# Reshaping a helical minibinder against an SH3 domain-containing protein

The surface this binder covers is a patch of aromatic and other nonpolar side chains, bordered by acidic residues and a short helix. It belongs to an SH3 domain-containing protein from Chloroflexota, and the 83-residue binder lays two helices across it.

Target sequence: MTSNNEKPNADDLINVNNTVILTNLPEGQKVKLRDGSVAEVTANPRDGGWIFIKFIESPDDPSLVGTEDMAFAADVVGLVD

Starting binder: GPTLAELERRVRIRVRRLRPRAEAKMDRRERELIAAARRAGGGDAERRVREIREYFRVLRPRVRAMLPRYEERLLAEAEAAVQ

Modelled complex:
């Protein structure tokens, strides 16, 4: 029973239920995204919720390669070497 | 090979494009979480919605402030790569 906690953890609200935990991923770590792309972590605020990435591979949209984006934990489905 | 000026221009274009992408991602994620909280329902649905909105209210200025720092780092990396 969690009767003494009036406010849930922000991580619970973000619904970080993926097996990939972002919090400690180093810059340079490659990740697999839900859309099939492979990207590299370029900045990590270490709050577990989101990262900046650079696309390494994007089969459905090759023009993304070399560009940056924001990714939430829900977008990341795996780690790559 | 590319000059420093060319590398710097490429970095600035990349970050200029990143900003609207990050804004769109935050808007979409917030909407998704709110919709999920309301679909789940229950006595705490509107409390969860308020907490989600508060999370993104705090997140947006943090992401916005991070963008110029990220750009500075990318520019420094471009300069180092030329030398």
């Amino acid at each position: 029973m969690t009767s003494n906690n009036e406010k849930p953890n922000a991580d619970d609200l973000i619904n970080v239920n993926n097996t990939v935990i972002l919090t400690n991923l180093p810059e340079g770590q490659k990740v697999k995204l839900r859309d099939g792309s492979v990207a590299e972590v370029t900045a990590n605020p270490r709050d577990g919720g989101w990262i900046f990435i650079k696309f390494i591979e994007s089969p459905d949209d090759p023009s993304l390669v070399g560009t940056e984006d924001m990714a939430f934990a829900a977008d990341v489905v795996g780690l790559v070497d | 090979g590319p000059t420093l000026a060319e590398l710097e221009r490429r970095v600035r274009i990349r970050v200029r494009r990143l900003r609207p992408r990050a804004e769109a991602k935050m808007d979409r994620r917030e909407r998704e979480l709110i919709a999920a909280a309301r679909r789940a329902g229950g006595g705490d649905a509107e409390r969860r919605v308020r907490e989600i909105r508060e999370y993104f209210r705090v997140l947006r200025p943090r992401v916005r402030a991070m963008l110029p720092r990220y750009e500075e780092r990318l520019l420094a990396e471009a300069e180092a790569a030329v030398q």

Every structure and binding effect described here is computed, not measured.

Numbered positions always refer to the binder, while names such as F72 refer to the target unless marked as the binder's. Initially, the binder's first helix runs along E68, D69, M70 and F72, and its second covers W50, F52, T42 and A43. Each variant is compared with the reference, the best design so far, and its substitutions carry forward only if it becomes the new reference.

## L59I

Changing L to I at position 59, in the second helix, leaves predicted binding about unchanged. Leucine rests against W50 and F72, whereas isoleucine, branching closer to the backbone, keeps only F72. Elsewhere, the binder's Y55 gains A10 and its M26 loses F72, so the shifts may offset one another.

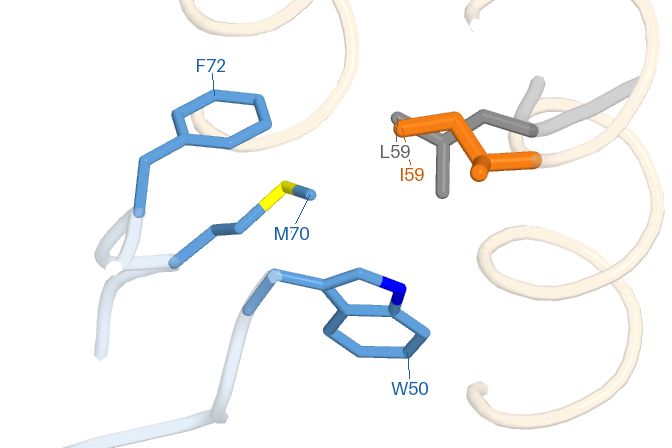
L59I near target W50, M70 and F72, with the old side chain gray, the new one orange and target residues blue. Only one of the repeated predictions is pictured each time, with dashes for its possible hydrogen bonds; a bond that most other predictions lack is treated as absent in the text.

## L59F

With L to F at position 59, the predicted effect is again neutral. The ring keeps W50 and F72 and adds M70, and the binder's Y55 reaches A10. However, positions 26 and 56 lose F72, and position 63 loses F52. The larger residue seems to redistribute packing without improving it.

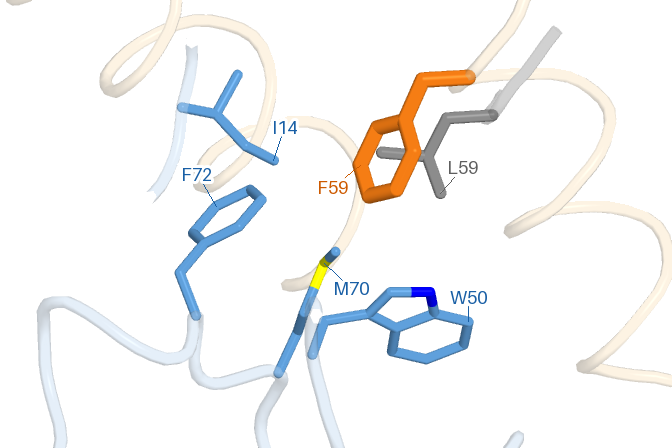
L59F with target I14, W50, M70 and F72.

## R21Y

R to Y at position 21 greatly reduces predicted binding. This first-helix arginine hydrogen-bonds to T67 and the backbone of E68 while lying against D69. The variant has no reliable modelled pose, but a rigid ring is plausibly a poor replacement for a flexible hydrogen-bond donor at this acidic edge.

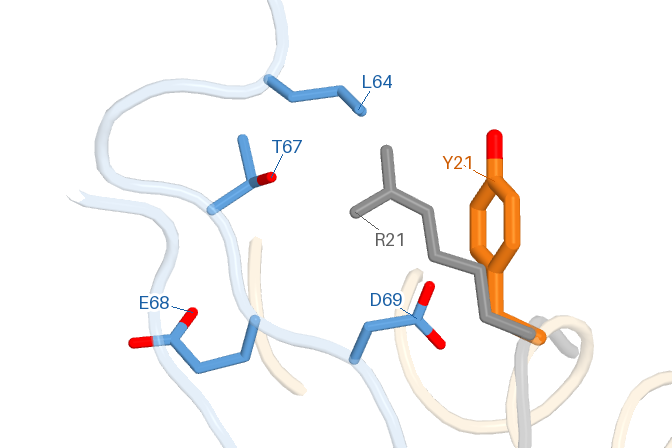
R21Y overlaid on the reference pose, near target T67, E68 and D69.

## L67V

L to V at position 67 gives a better predicted binder. Both residues touch F52 from the second helix, so the contacts do not explain the gain, though the shorter side chain may fit more easily. This variant becomes the reference.

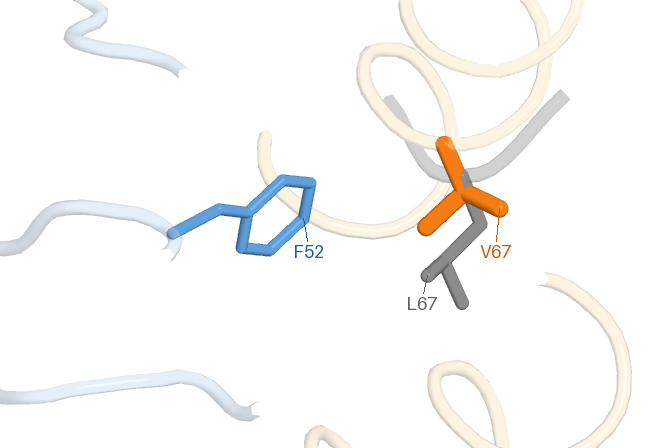
L67V beside target F52.

## R14Y, L18I, E51M and Y55A

Combining R to Y at position 14, L to I at 18, E to M at 51 and Y to A at 55 has a strongly negative predicted effect. In the reference, position 14 forms a salt bridge with E68, 18 meets F52, E68 and D69, and 55 covers A10 and I14; 51 only grazes P8. Losing the charge pair or the ring could matter, but no dependable pose emerges and the causes cannot be separated.

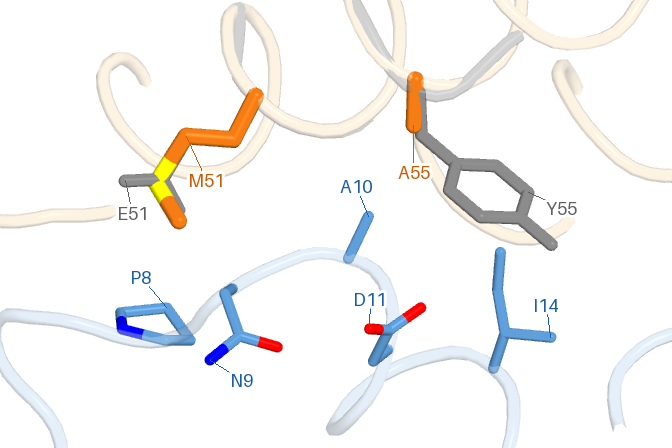
Y55A and E51M overlaid on the reference pose, near target P8, A10 and I14.

## F56Y

F to Y at position 56 is far inferior by the computed score. Phenylalanine in the second helix contacts I14 and F72, while tyrosine retains only F72. The binder's R29 also loses its hydrogen bond to the I14 backbone. The added hydroxyl probably fits badly in this nonpolar spot and disturbs its neighbors.

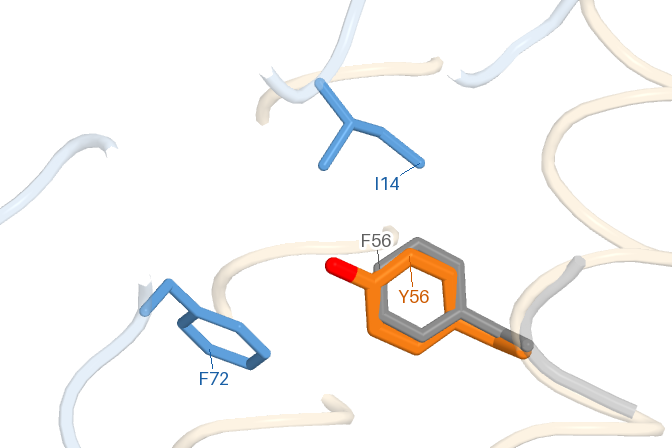
F56Y with target I14 and F72.

## R14Y, R21E, K25E and M26L

Predicted binding falls sharply with R to Y at position 14, R to E at 21, K to E at 25 and M to L at 26. These first-helix changes remove the salt bridges from 14 to E68 and from 25 to D69, and replace a methionine that touches M70 and F72. The model cannot place the variant reliably. Repulsion between the new glutamates and the acidic edge is a plausible contributor.

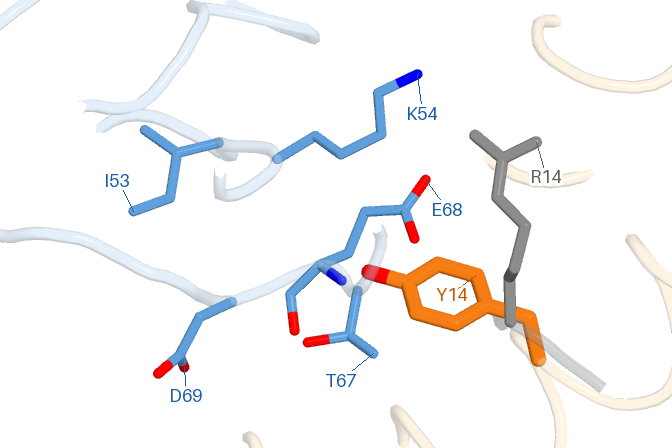
R14Y overlaid on the reference pose, near target K54, E68 and D69.

## R47Q

R to Q at position 47 makes little difference to predicted binding. Neither side chain holds a lasting target contact from this second-helix position, which may be why the charge is dispensable.

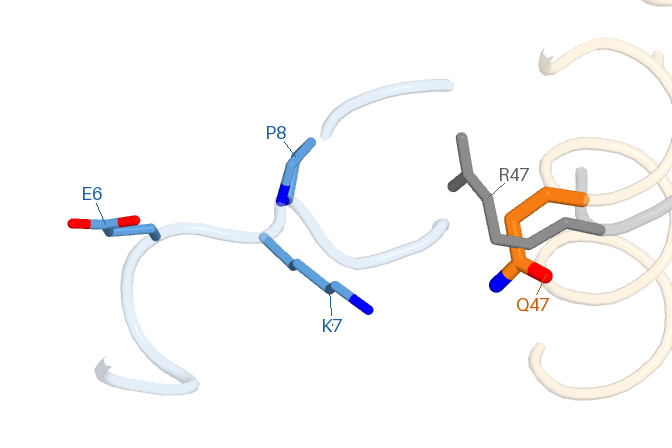
R47Q near target E6, K7 and P8.

## K25A

K to A at position 25 yields a much poorer predicted binder. Lysine pairs with D69, hydrogen-bonds to the M70 backbone and leans on F72, whereas alanine merely touches M70. The binder's E77 also comes close to the like-charged E27. In this reference, the lost polar links appear to go uncompensated.

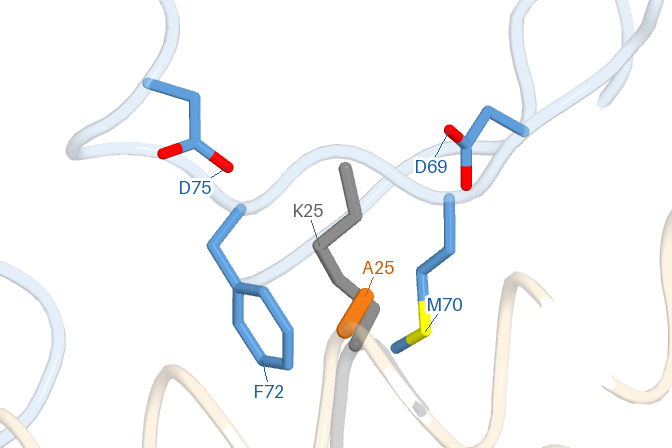
K25A with target D69, M70 and F72.

## R47K

Predicted binding is essentially the same after R to K at position 47. Lysine preserves the charge and, like arginine, finds no consistent partner on the target.

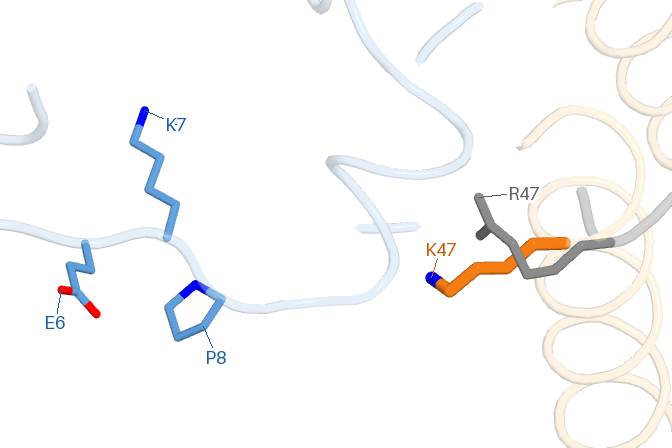
R47K near target E6, K7 and P8.

## D44K, Y55I, V63E and V67W

Together, D to K at position 44, Y to I at 55, V to E at 63 and V to W at 67 reduce predicted binding severely. Loop position 44 has no stable contact in the reference, but 55 covers A10 and I14, 63 sits on W50, F52 and M70, and 67 meets F52. With no trustworthy pose, a buried charge at 63 and crowding at 67 are only possible explanations.

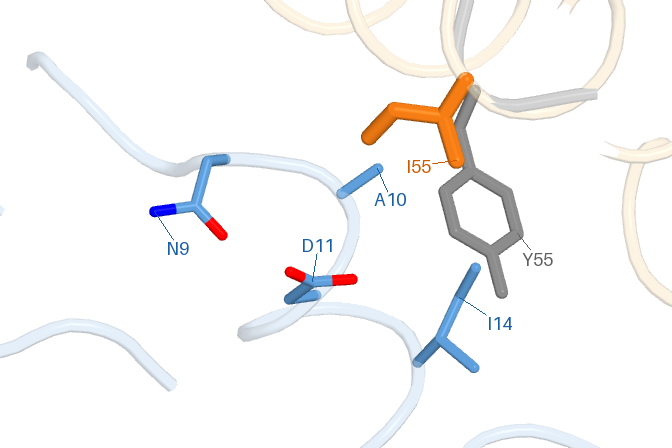
Y55I overlaid on the reference pose, near target A10 and I14.

## K25L, D44G, V67A and Y70A

The variant with K to L at position 25, D to G at 44, V to A at 67 and Y to A at 70 is a far poorer predicted binder. It gives up the lysine that pairs with D69 and trims the side chain facing F52 at 67. It also removes the tyrosine that hydrogen-bonds to T42 and E68 and covers A43 and F52. Its placement is uncertain, and the losses may add up.

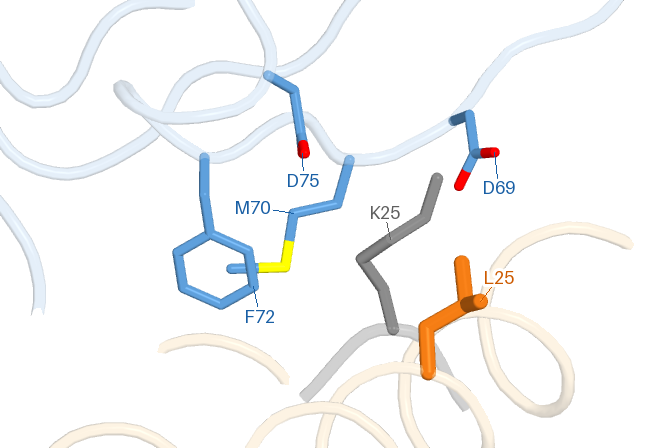
K25L overlaid on the reference pose, near target D69, M70 and F72.

## R21N, A22V, K25A and M66F

R to N at position 21, A to V at 22, K to A at 25 and M to F at 66 together improve predicted binding. Asparagine loses the T67 hydrogen bond but preserves the one to the E68 backbone. Valine adds F52 to its M70 contact, and alanine again touches only M70. Phenylalanine keeps A43, P45 and W50 and trades N44 for F52.

New nonpolar packing around F52 may outweigh the lost salt bridge to D69, although no single substitution can be credited. K25A, so costly alone in the predictions, is tolerated in this company. All four carry forward into the new reference.

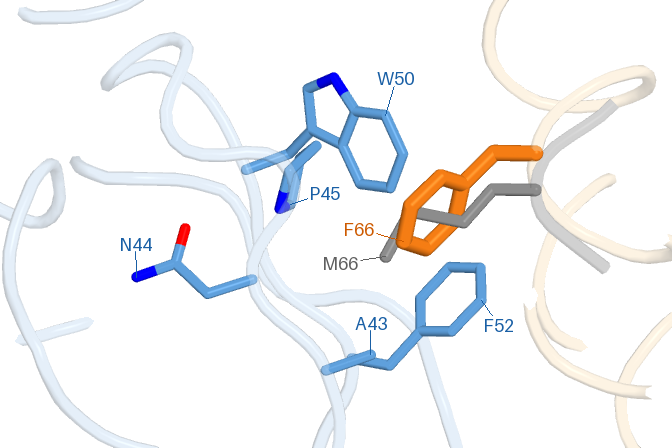
M66F with target A43, P45, W50 and F52.

## L33E, A40G, R47K and L59I

The predicted effect of L to E at position 33, A to G at 40, R to K at 47 and L to I at 59 is roughly neutral. Position 33 lets go of L13 and I14, 47 leaves the like-charged K7, and 59 only brushes A10 and F72; 40 stays clear of the target. The binder's R29 exchanges its I14 backbone bond for a salt bridge with D75, perhaps offsetting the thinner packing.

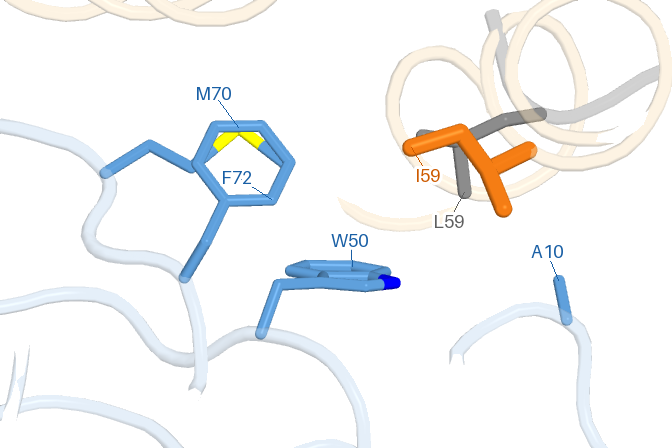
L59I with target A10, W50, M70 and F72.

## A25F, G42E, R47A and R48Q

A to F at position 25, G to E at 42, R to A at 47 and R to Q at 48 make a variant far inferior by the computed score. In the reference, 25 touches M70, loop position 42 has no regular contact, and 47 and 48 lie by K7 and P8. No convincing pose results. A crowded ring or a strained loop could be responsible.

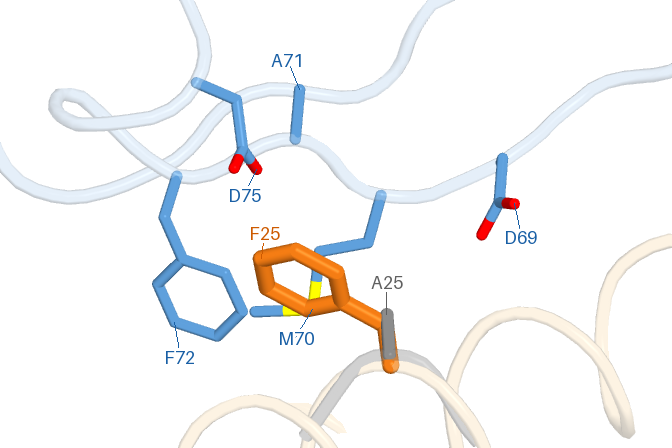
A25F overlaid on the reference pose, near target D69, M70 and F72.

## E32M

E to M at position 32 leaves predicted binding about where it was. The first-helix glutamate's salt bridge with R34 disappears, and methionine finds no replacement contact. The like-charge approaches of the binder's R29 to R34 and its R47 to K7 also vanish, possibly balancing the loss.

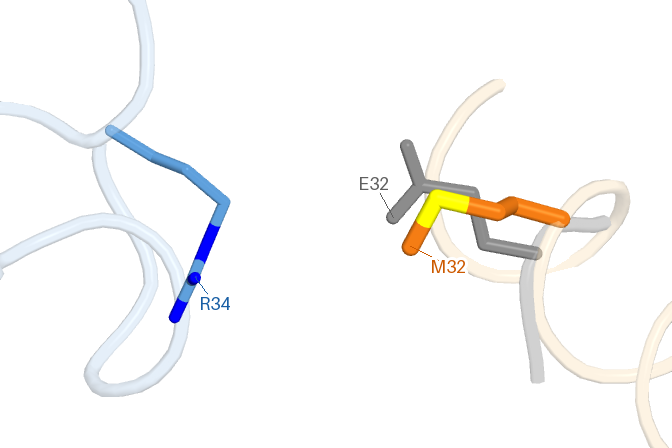
E32M beside target R34.

## F66Y

For F to Y at position 66, predicted binding is largely unchanged. Both rings contact A43, P45, W50 and F52. Unlike position 56, this site apparently has room for a hydroxyl.

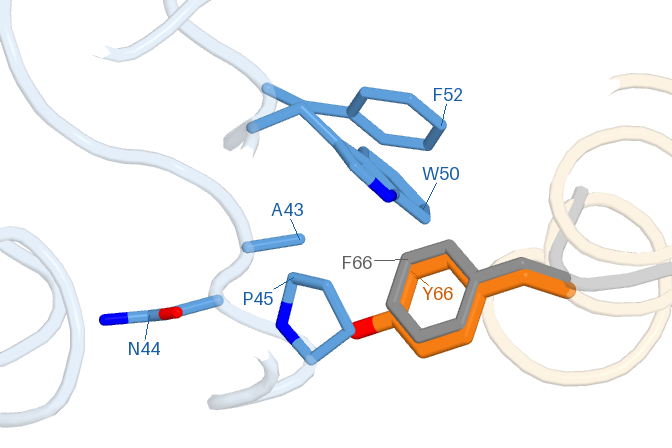
F66Y with target A43, P45, W50 and F52.

## L18D, R29Q, R47Y and Y70D

L to D at position 18, R to Q at 29, R to Y at 47 and Y to D at 70 have a large negative predicted effect. Aspartates replace two residues that contact F52 and E68, while the arginines bonding to the I14 backbone and touching K7 are also replaced. The pose is unresolved, but negative charge beside a nonpolar ring and a glutamate is likely unfavorable.

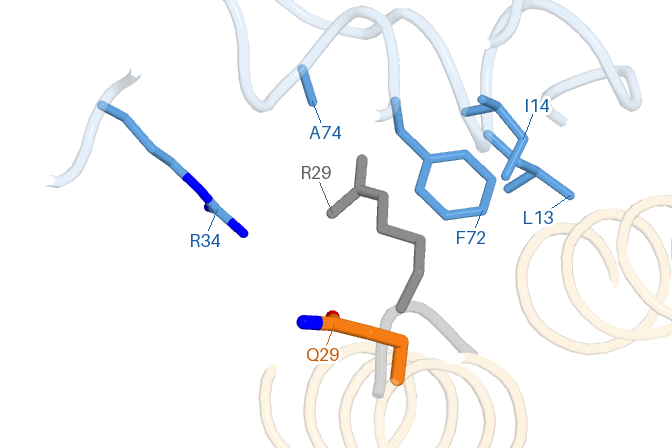
R29Q overlaid on the reference pose, near target I14, R34 and F72.

## N21E

N to E at position 21 reduces predicted binding drastically. Asparagine hydrogen-bonds to the E68 backbone and rests on D69. Charged glutamate has no side-chain hydrogen to donate and would face both acidic residues, which may explain why no credible pose is found.

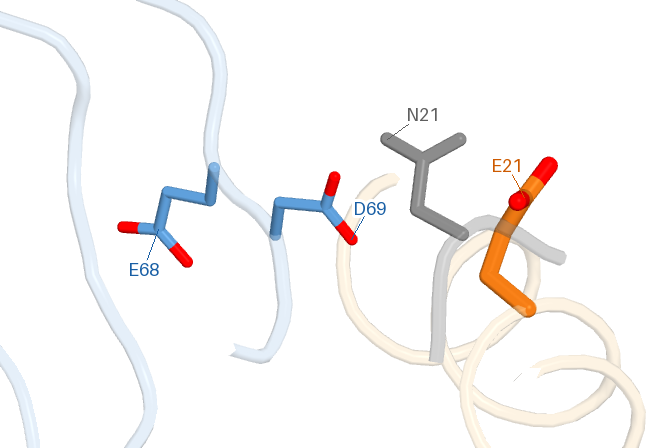
N21E overlaid on the reference pose, near target E68 and D69.

## The resulting design

The best design carries R21N, A22V, K25A, M66F and L67V. It is a far better predicted binder than the starting sequence, and its interface is modelled with confidence.

Final binder: GPTLAELERRVRIRVRRLRPNVEAAMDRRERELIAAARRAGGGDAERRVREIREYFRVLRPRVRAFVPRYEERLLAEAEAAVQ

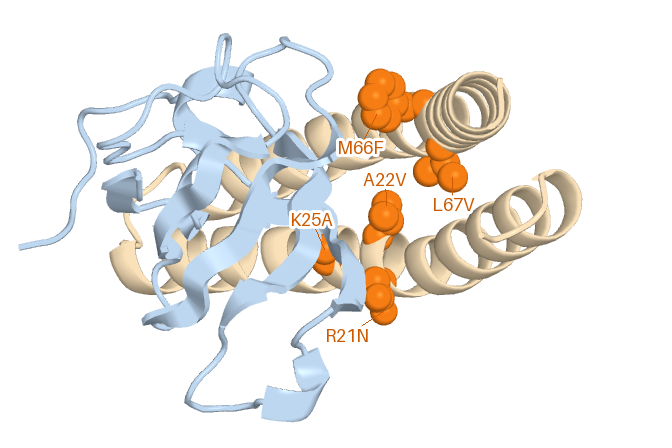
The final complex, with the target pale blue, the binder pale orange and the side chains that differ from the start as orange spheres.

## What this target wants from a binder

The predictions favor nonpolar coverage of W50, F52, M70 and F72. On the binder, that means phenylalanine at 56, valine at 67 and either phenylalanine or tyrosine at 66, supported by leucine at 18, valine at 22 and 63, and methionine at 26. Position 59 accepts several hydrophobic shapes.

At the acidic edge, the predictions favor a hydrogen-bond donor such as asparagine or arginine at 21. The binder's R14 and Y70 also engage E68, its R73 pairs with E27, and its R29 and Y55 meet I14, though none of these is tested alone. Positions 32 and 47 appear permissive.

The substitutions to avoid, by these predictions, are tyrosine or glutamate at 21, tyrosine at 56, and alanine at 25 without accompanying changes. Combined variants also suggest keeping acidic side chains away from E68, D69 and the aromatic patch.